Side-chain replacements in a minibinder against a Lactobacillales PadR protein

Target PadR sequence: MPRPRVLPYIILGLLNKNGMMSGKDMISEFKTDISEFWTVSHSQLYPELQRMVDEKQIKVAEDVEVKDRKVINYVIEAKGQETLKRWLAEPITLKNDELTSLKLYCISDQRAPILQQILKQCLALHQQKVVHLKARKELLFGDELAIKANYGHYLILSRAIERESDYVNWLQSKIN

Starting binder, 65 residues: MSRDNLNDEELREFIREVRRLVRKAKQEDLEEMIEYTIEAFETGEQSNEEIIKQLNFIEFLLKRL

Folding the sequences together gives this model.
């Protein structure tokens, strides 16, 4: 199934966090920091910037606001700020949890109330995943014969439990 | 006349003209934008309508330089 269109929110988050940015600044961030947890295609950036300017979410910076007239910079507008705010506040669910890291990346202030909201929702979701996965392991792999009969599945499930439990512990450590 | 009704040859001519202007301006962001637009056109990744919108946006930015 096609992924939801998330690039606009990444752009809004970057501009809201950093202020003025060029397309090249955004590509640099895509290739470095963001690439560690999300893949962004270069070919999608400039069409998206065009659409967002048309939609009044962002604007091309005025010449008087630009330090170097040879650089095309963008700034977020009020409509874009409202769009970003609504997106950050959307409930975290199984369907959209892959976006949690992107939301966190858009937040620089440790004291922002939205940060704690995101962390707590993510924690609740992943605590339930751990409970479910442990129950599945007990059901499916309660004895050595079951493990021997489907060892690959056992490995996947045991790894998932370890990963999710570590994530829960980490989330708890960041919640005030 | 709407640029939305350009046939493929007319669109290729539009691309060439915008590319020429971008090269003359020597601005890195626009040079990247036109090259991505050309690739999208040649591969069929984007519709002609989308390509035209991109070219119009590049022209808009050129006027601000």
């Amino acid at each position: 199934m096609p992924r939801p269109r998330v690039l606009p929110y990444i752009i809004l988050g970057l501009l809201n966090k950093n202020g003025m940015m060029s397309g090249k600044d955004m590509i640099s961030e895509f290739k470095t920091d963001i690439s560690e947890f999300w893949t962004v295609s270069h070919s999608q950036l400039y069409p998206e910037l065009q659409r967002m300017v048309d939609e009044k979410q962002i604007k091309v910076a005025e010449d008087v606001e630009v330090k170097d007239r040879k650089v095309i910079n963008y700034v977020i507008e009020a409509k874009g700020q409202e769009t970003l705010k609504r997106w950050l506040a959307e409930p975290i669910t199984l369907k959209n949890d892959e976006l949690t890291s992107l939301k966190l990346y858009c937040i620089s202030d440790q004291r922002a109330p939205i940060l704690q909201q995101i962390l707590k929702q993510c924690l609740a979701l992943h605590q339930q995943k751990v409970v479910h996965l442990k129950a599945r392991k007990e059901l499916l792999f309660g004895d050595e014969l079951a493990i021997k009969a489907n060892y690959g599945h056992y490995l996947i499930l045991s790894r998932a439990i370890e990963r999710e439990s570590d994530y829960v512990n980490w989330l708890q450590s960041k919640i005030n | 006349m709407s640029r939305d009704n350009l046939n493929d040859e007319e669109l290729r001519e539009f691309i060439r003209e915008v590319r020429r202007l971008v090269r003359k301006a020597k601005q890195e962001d626009l040079e990247e934008m036109i090259e991505y637009t050309i690739e999208a056109f040649e591969t069929g990744e984007q519709s002609n309508e989308e390509i035209i919108k991109q070219l119009n946006f590049i022209e808009f930015l050129l006027k601000r330089l």

The site on the target comprised a helix running through His42, Ser43, Tyr46, Pro47, Gln50 and Val53, together with Lys24, Val60 on a strand, and the loop from Arg69 to Ile72. The three-helix binder faced it mainly with its second and third helices. All structures and outcomes here came from computation, and none was measured in an experiment.

The first candidate carried Ile34Leu in the second helix and was predicted to be tolerated, leaving the start as the running best. Neither isomer kept steady contact with the target. Changes elsewhere, including a new salt bridge from binder Glu28 to target Arg69, brought no net benefit.

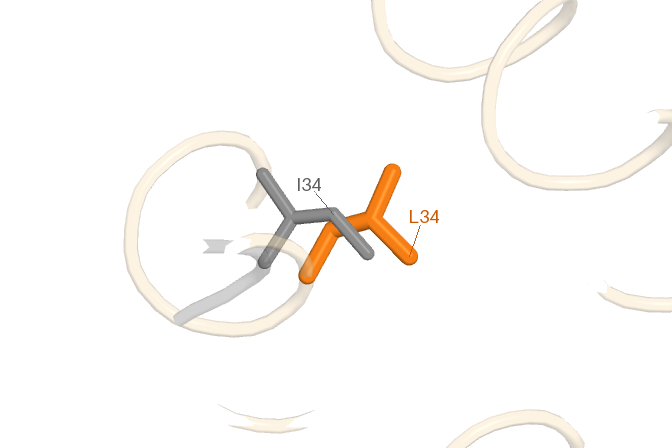
Ile34Leu, with the old side chain in gray and the new in orange; target residues, blue in close-ups, are too distant to appear here. Dashes in these pictures mark polar contacts in a single prediction; the description keeps to bonds found in a majority of the models.

Glu28Asp, early in the second helix, made no appreciable difference in silico and was not kept. The shorter carboxylate still formed the salt bridge with target Lys24, suggesting that either length served.

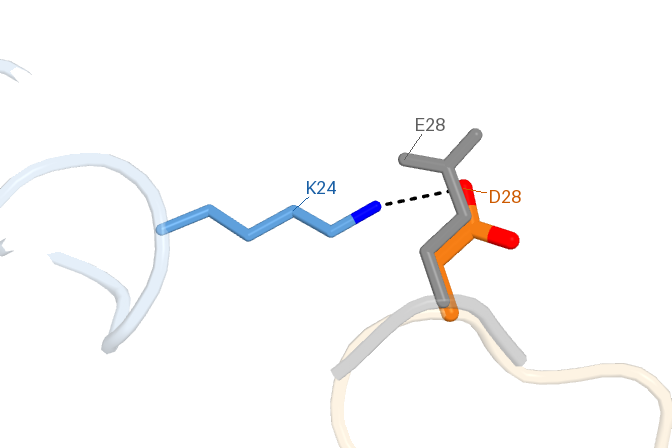
Glu28Asp beside target Lys24.

Met33Tyr and Tyr36Gln in the second helix, with Arg64Asn in the third, underperformed in silico. Binder Tyr33 reached target Pro47 as well as Tyr46, but Gln36 gave up target His42 and Tyr46, and Asn64 lacked the arginine's hydrogen bond to the target's Ala61 backbone. The binder also shifted on the site, and no single replacement could be blamed.

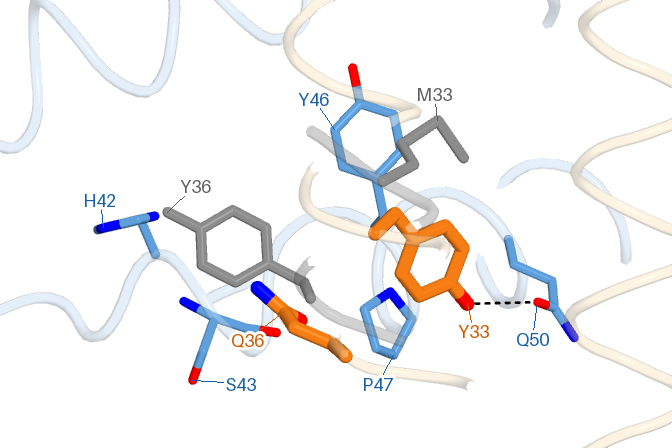
Tyr36Gln and Met33Tyr with target His42, Ser43, Tyr46, Pro47 and Gln50.

Pairing Glu28Asp with Glu35Arg was predicted to be tolerated, without displacing the running best. The bridge to target Lys24 persisted, and the charge reversal fell at a second-helix position with no lasting target contact.

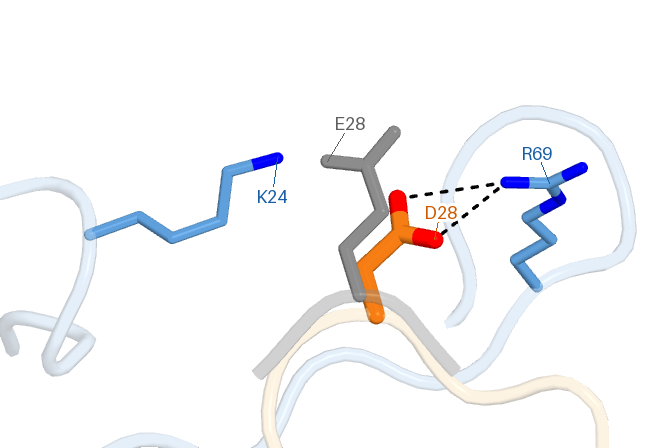
Glu28Asp with target Lys24 and Arg69.

Leu11Val in the first helix, combined with Glu32Asp and Tyr36Phe, also came out level in silico and was set aside. Binder Asp32 exchanged a hydrogen bond to target Tyr46 for a salt bridge with target Lys24, while Phe36 lay against the target helix. Position 11 stayed out of the interface.

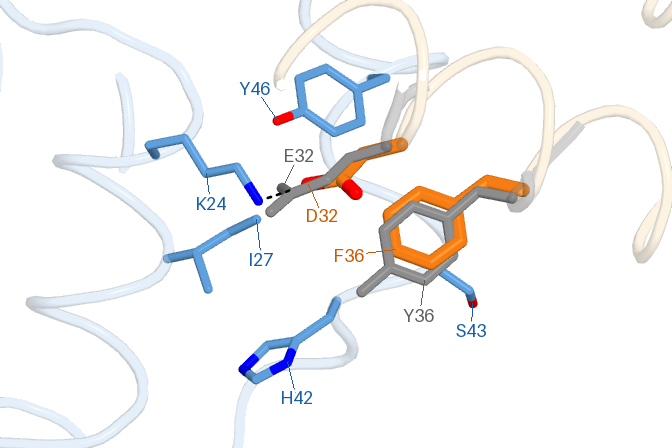
Tyr36Phe and Glu32Asp among target Lys24, Ile27, His42, Ser43 and Tyr46.

On its own, Tyr36Phe was predicted to be tolerated and was not adopted. Removing the hydroxyl removed the hydrogen bond to target His42, but the ring rested on target His42, Ser43 and Tyr46. Packing apparently sufficed here.

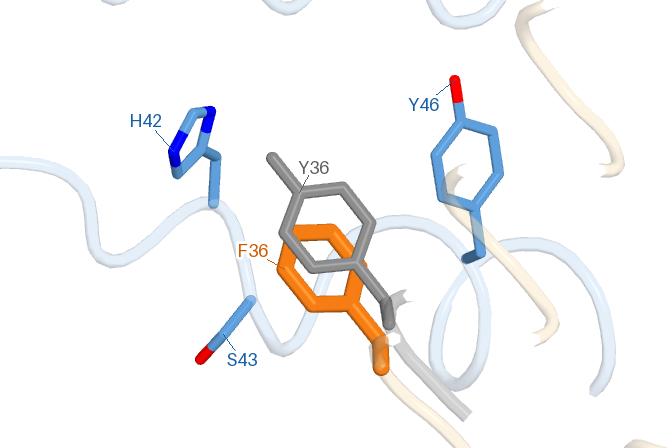
Tyr36Phe against target His42, Ser43 and Tyr46.

Glu28Asp with Phe57Ile was predicted to be severely damaging, and the binder could no longer be placed reliably. In the third helix, Phe57 had lain against target Gln50 and Val53. Because Glu28Asp alone had been harmless, Phe57Ile was the likely cause, perhaps because a smaller, branched side chain could not cover the same surface as the ring.

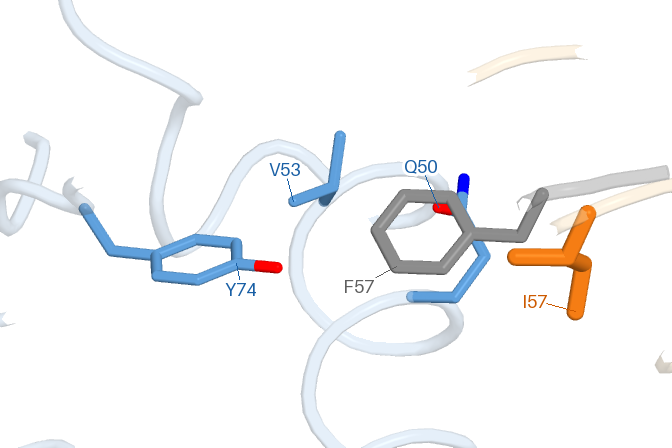
Phe57Ile with target Gln50, Val53 and Tyr74.

Gln54Ile, also in the third helix, was neutral in silico, so the start remained the running best. The glutamine had leaned on target Pro47, whereas isoleucine only grazed target Gln50, implying that the original contact contributed little.

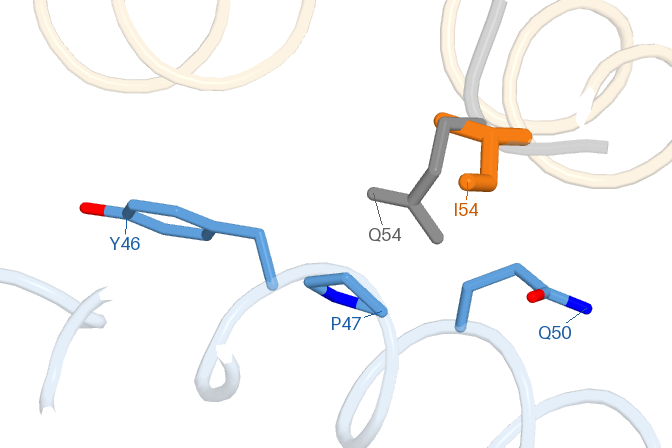
Gln54Ile near target Tyr46, Pro47 and Gln50.

The candidate combining Glu32Asp and Glu35Arg outperformed the start in silico, and both replacements were carried forward. Binder Asp32 paired its charge with target Lys24 while staying against target Tyr46; Arg35 found no steady partner. Each replacement had already appeared in a neutral candidate, so the contacts did not fully explain the gain.

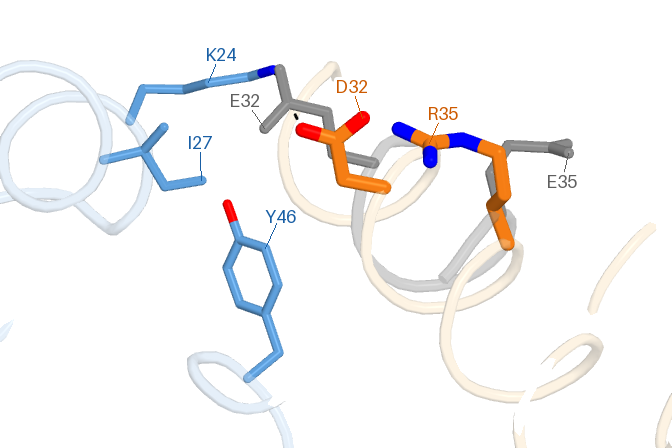
Glu32Asp and Glu35Arg with target Lys24, Ile27 and Tyr46.

Asp32Met, Lys53Thr and Phe57His together underperformed the new running best by a wide margin in silico, giving no dependable complex. Methionine removed the charge facing target Lys24, and histidine put a smaller, more polar ring where phenylalanine had met target Val53. Either might have mattered more than losing binder Lys53, which had only brushed target Gln50.

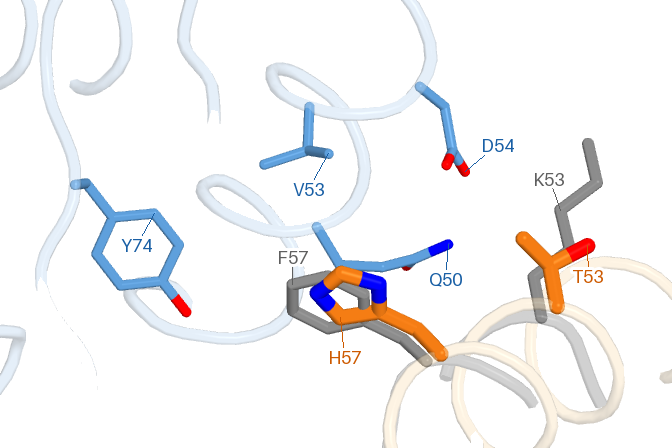
Phe57His and Lys53Thr with target Gln50, Val53, Asp54 and Tyr74.

Glu28Gln with Leu61Trp was predicted to be highly damaging and left the binder's position uncertain. In the running best, Glu28 hardly reached target Lys24, while Leu61 in the third helix nestled against target Val60 and Ile72. Tryptophan may have been too bulky for that aliphatic patch, although it was not tested alone.

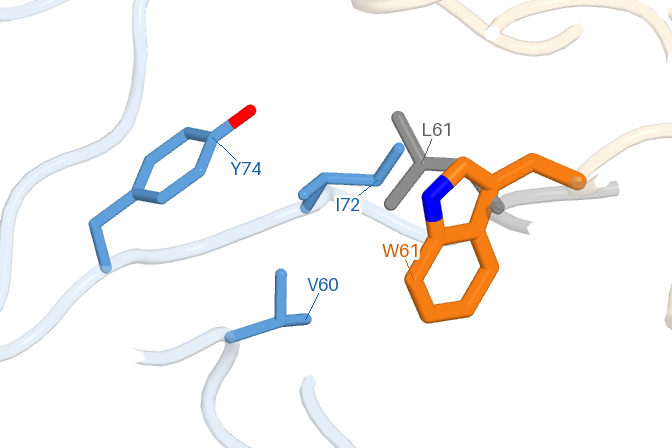
Leu61Trp with target Val60, Ile72 and Tyr74.

Ala25Gln in the first helix, with Tyr36Phe and Arg64Met, underperformed in silico. Binder Gln25 lost the alanine's faint contact with target Lys70, and Met64 stayed on target Val60 but could not hydrogen-bond to the neighbouring Ala61 backbone. Phe36 preserved its packing and had been tolerated before, which pointed toward the other replacements.

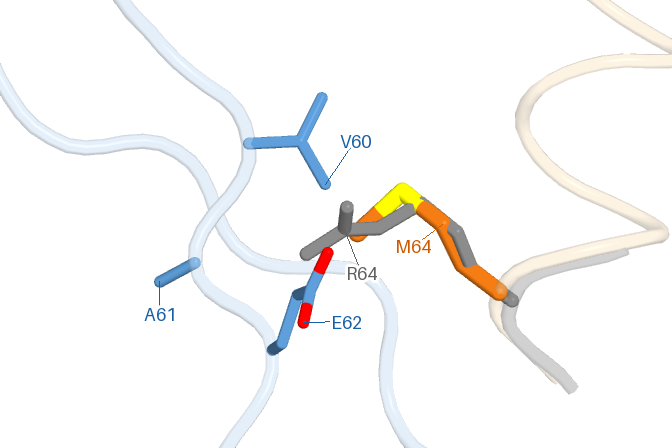
Arg64Met beside target Val60, Ala61 and Glu62.

For Asp29Asn, Gln46Ser and Phe57Trp, the predicted damage was large, and no reliable binding arrangement emerged. Binder Asp29 had hydrogen-bonded to the target's Lys24 backbone and Tyr46, while binder Gln46 had only skimmed the site. The effects were inseparable, but the result fitted a preference for phenylalanine at position 57, even over a larger ring.

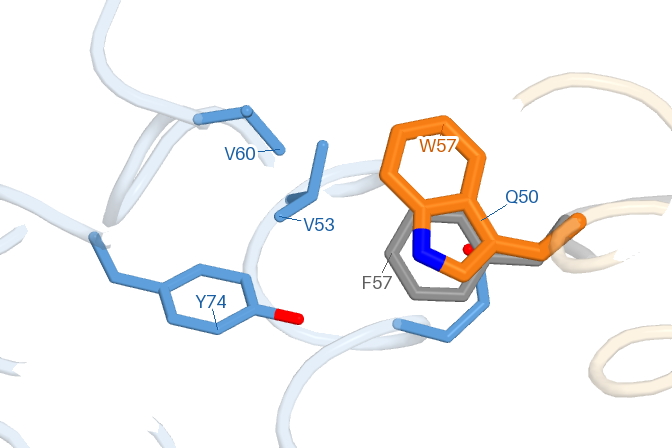
Phe57Trp with target Gln50, Val53, Val60 and Tyr74.

Gln27Ser in the first loop, with Tyr36Val and Ile38Thr in the second helix, was predicted to be advantageous, and this candidate became the running best. Binder Ser27 kept the hydrogen bond to the target's Lys70 backbone, Val36 fitted against target His42, Ser43 and Tyr46, and Thr38 made no persistent contact. Binder Asp29 gained a hydrogen bond to the target's Ile72 backbone, and Asp32 one to target His42, while those from binder Asp29, Glu45 and Arg64 to target Tyr46, Gln44 and Ala61, respectively, disappeared. Smaller side chains may have let the helix settle differently, but no replacement could be credited individually.

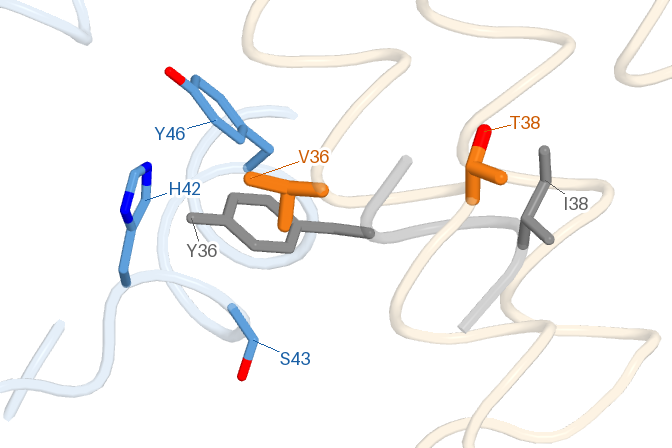
Tyr36Val and Ile38Thr with target His42, Ser43 and Tyr46.

Val36Met, Lys53Val and Leu65Tyr underperformed drastically in silico, yielding no trustworthy placement. The binder's terminal Leu65 had rested on target Lys70 and Ile72, and its Lys53 had again been marginal. Larger side chains at positions 36 and 65 might have crowded the interface, though position 36 had earlier accommodated aromatic rings.

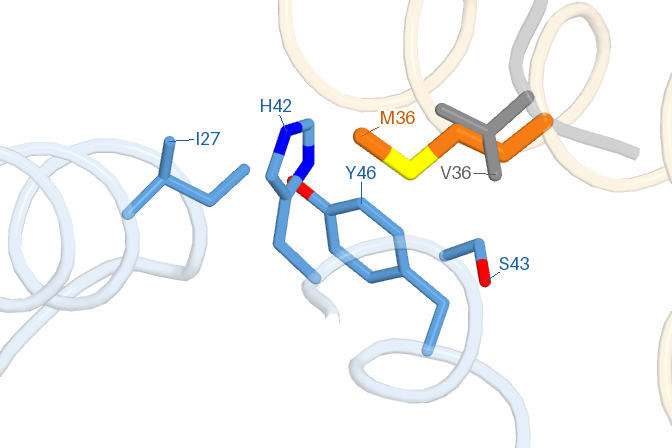
Val36Met with target Ile27, His42, Ser43 and Tyr46.

Gln46Phe, in the loop before the third helix, outperformed the running best in silico and was kept. The glutamine's hydrogen bond to the target's Ser43 backbone gave way to ring packing against target Ser43 and Pro47. Aromatic rings often sit favorably against proline, a plausible reason for this isolated gain.

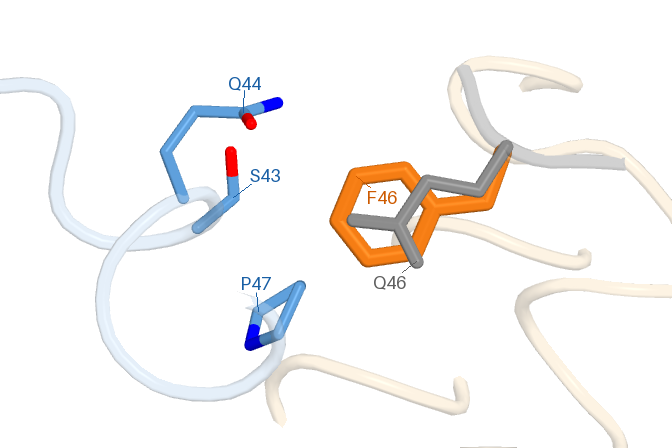
Gln46Phe with target Ser43, Gln44 and Pro47.

Ala25Gly with Phe46Ser was predicted to be damaging and was dropped. Binder Ser46 made no steady contact, and new polar interactions from binder Gln54 and Arg64 did not compensate. Losing the ring was a plausible cause, although glycine, still just touching target Lys70, could also have loosened the first helix.

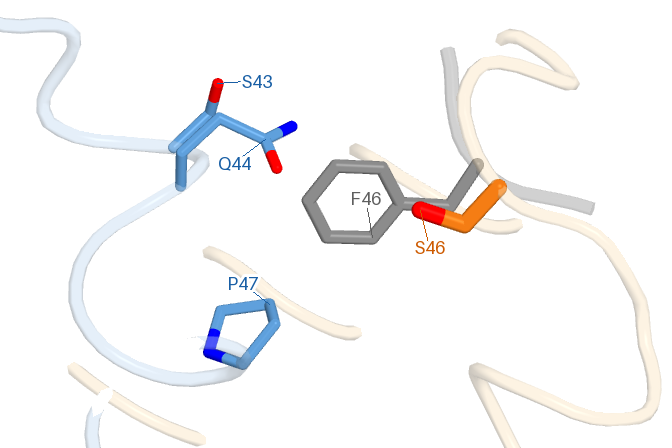
Phe46Ser with target Ser43, Gln44 and Pro47.

The best design overall carried Gln27Ser, Glu32Asp, Glu35Arg, Tyr36Val, Ile38Thr and Gln46Phe. It far outperformed the start in silico, with a confidently predicted interface.

Final binder: MSRDNLNDEELREFIREVRRLVRKAKSEDLEDMIRVTTEAFETGEFSNEEIIKQLNFIEFLLKRL

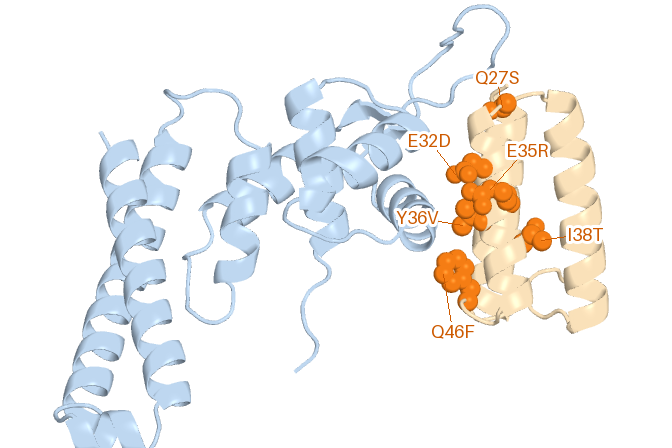
The final complex, with the target pale blue, the binder pale orange and side chains that differ from the start as orange spheres.

Against this target, the predictions favored closely fitted hydrophobic side chains: binder Phe57 on target Leu49, Gln50 and Val53, binder Phe46 on target Ser43 and Pro47, binder Leu30 and Leu61 on target Ile72, and binder Met33 on target Tyr46. Position 36 appeared to need packing against the target helix, which valine or an aromatic ring supplied. Around these, the favored design placed Glu28 by target Lys24 and used short hydrogen-bonding side chains, with Ser27 and Asp29 meeting the target loop's backbone and Asp32 meeting target His42 and Tyr46.

The predictions argued most consistently against replacing binder Phe57. Less certainly, since the replacements came in combinations, they disfavored bulky aromatics at positions 61 and 65, glutamine or methionine at 36, serine at 46, and loss of the acids at 29 and 32 or the arginine at 64.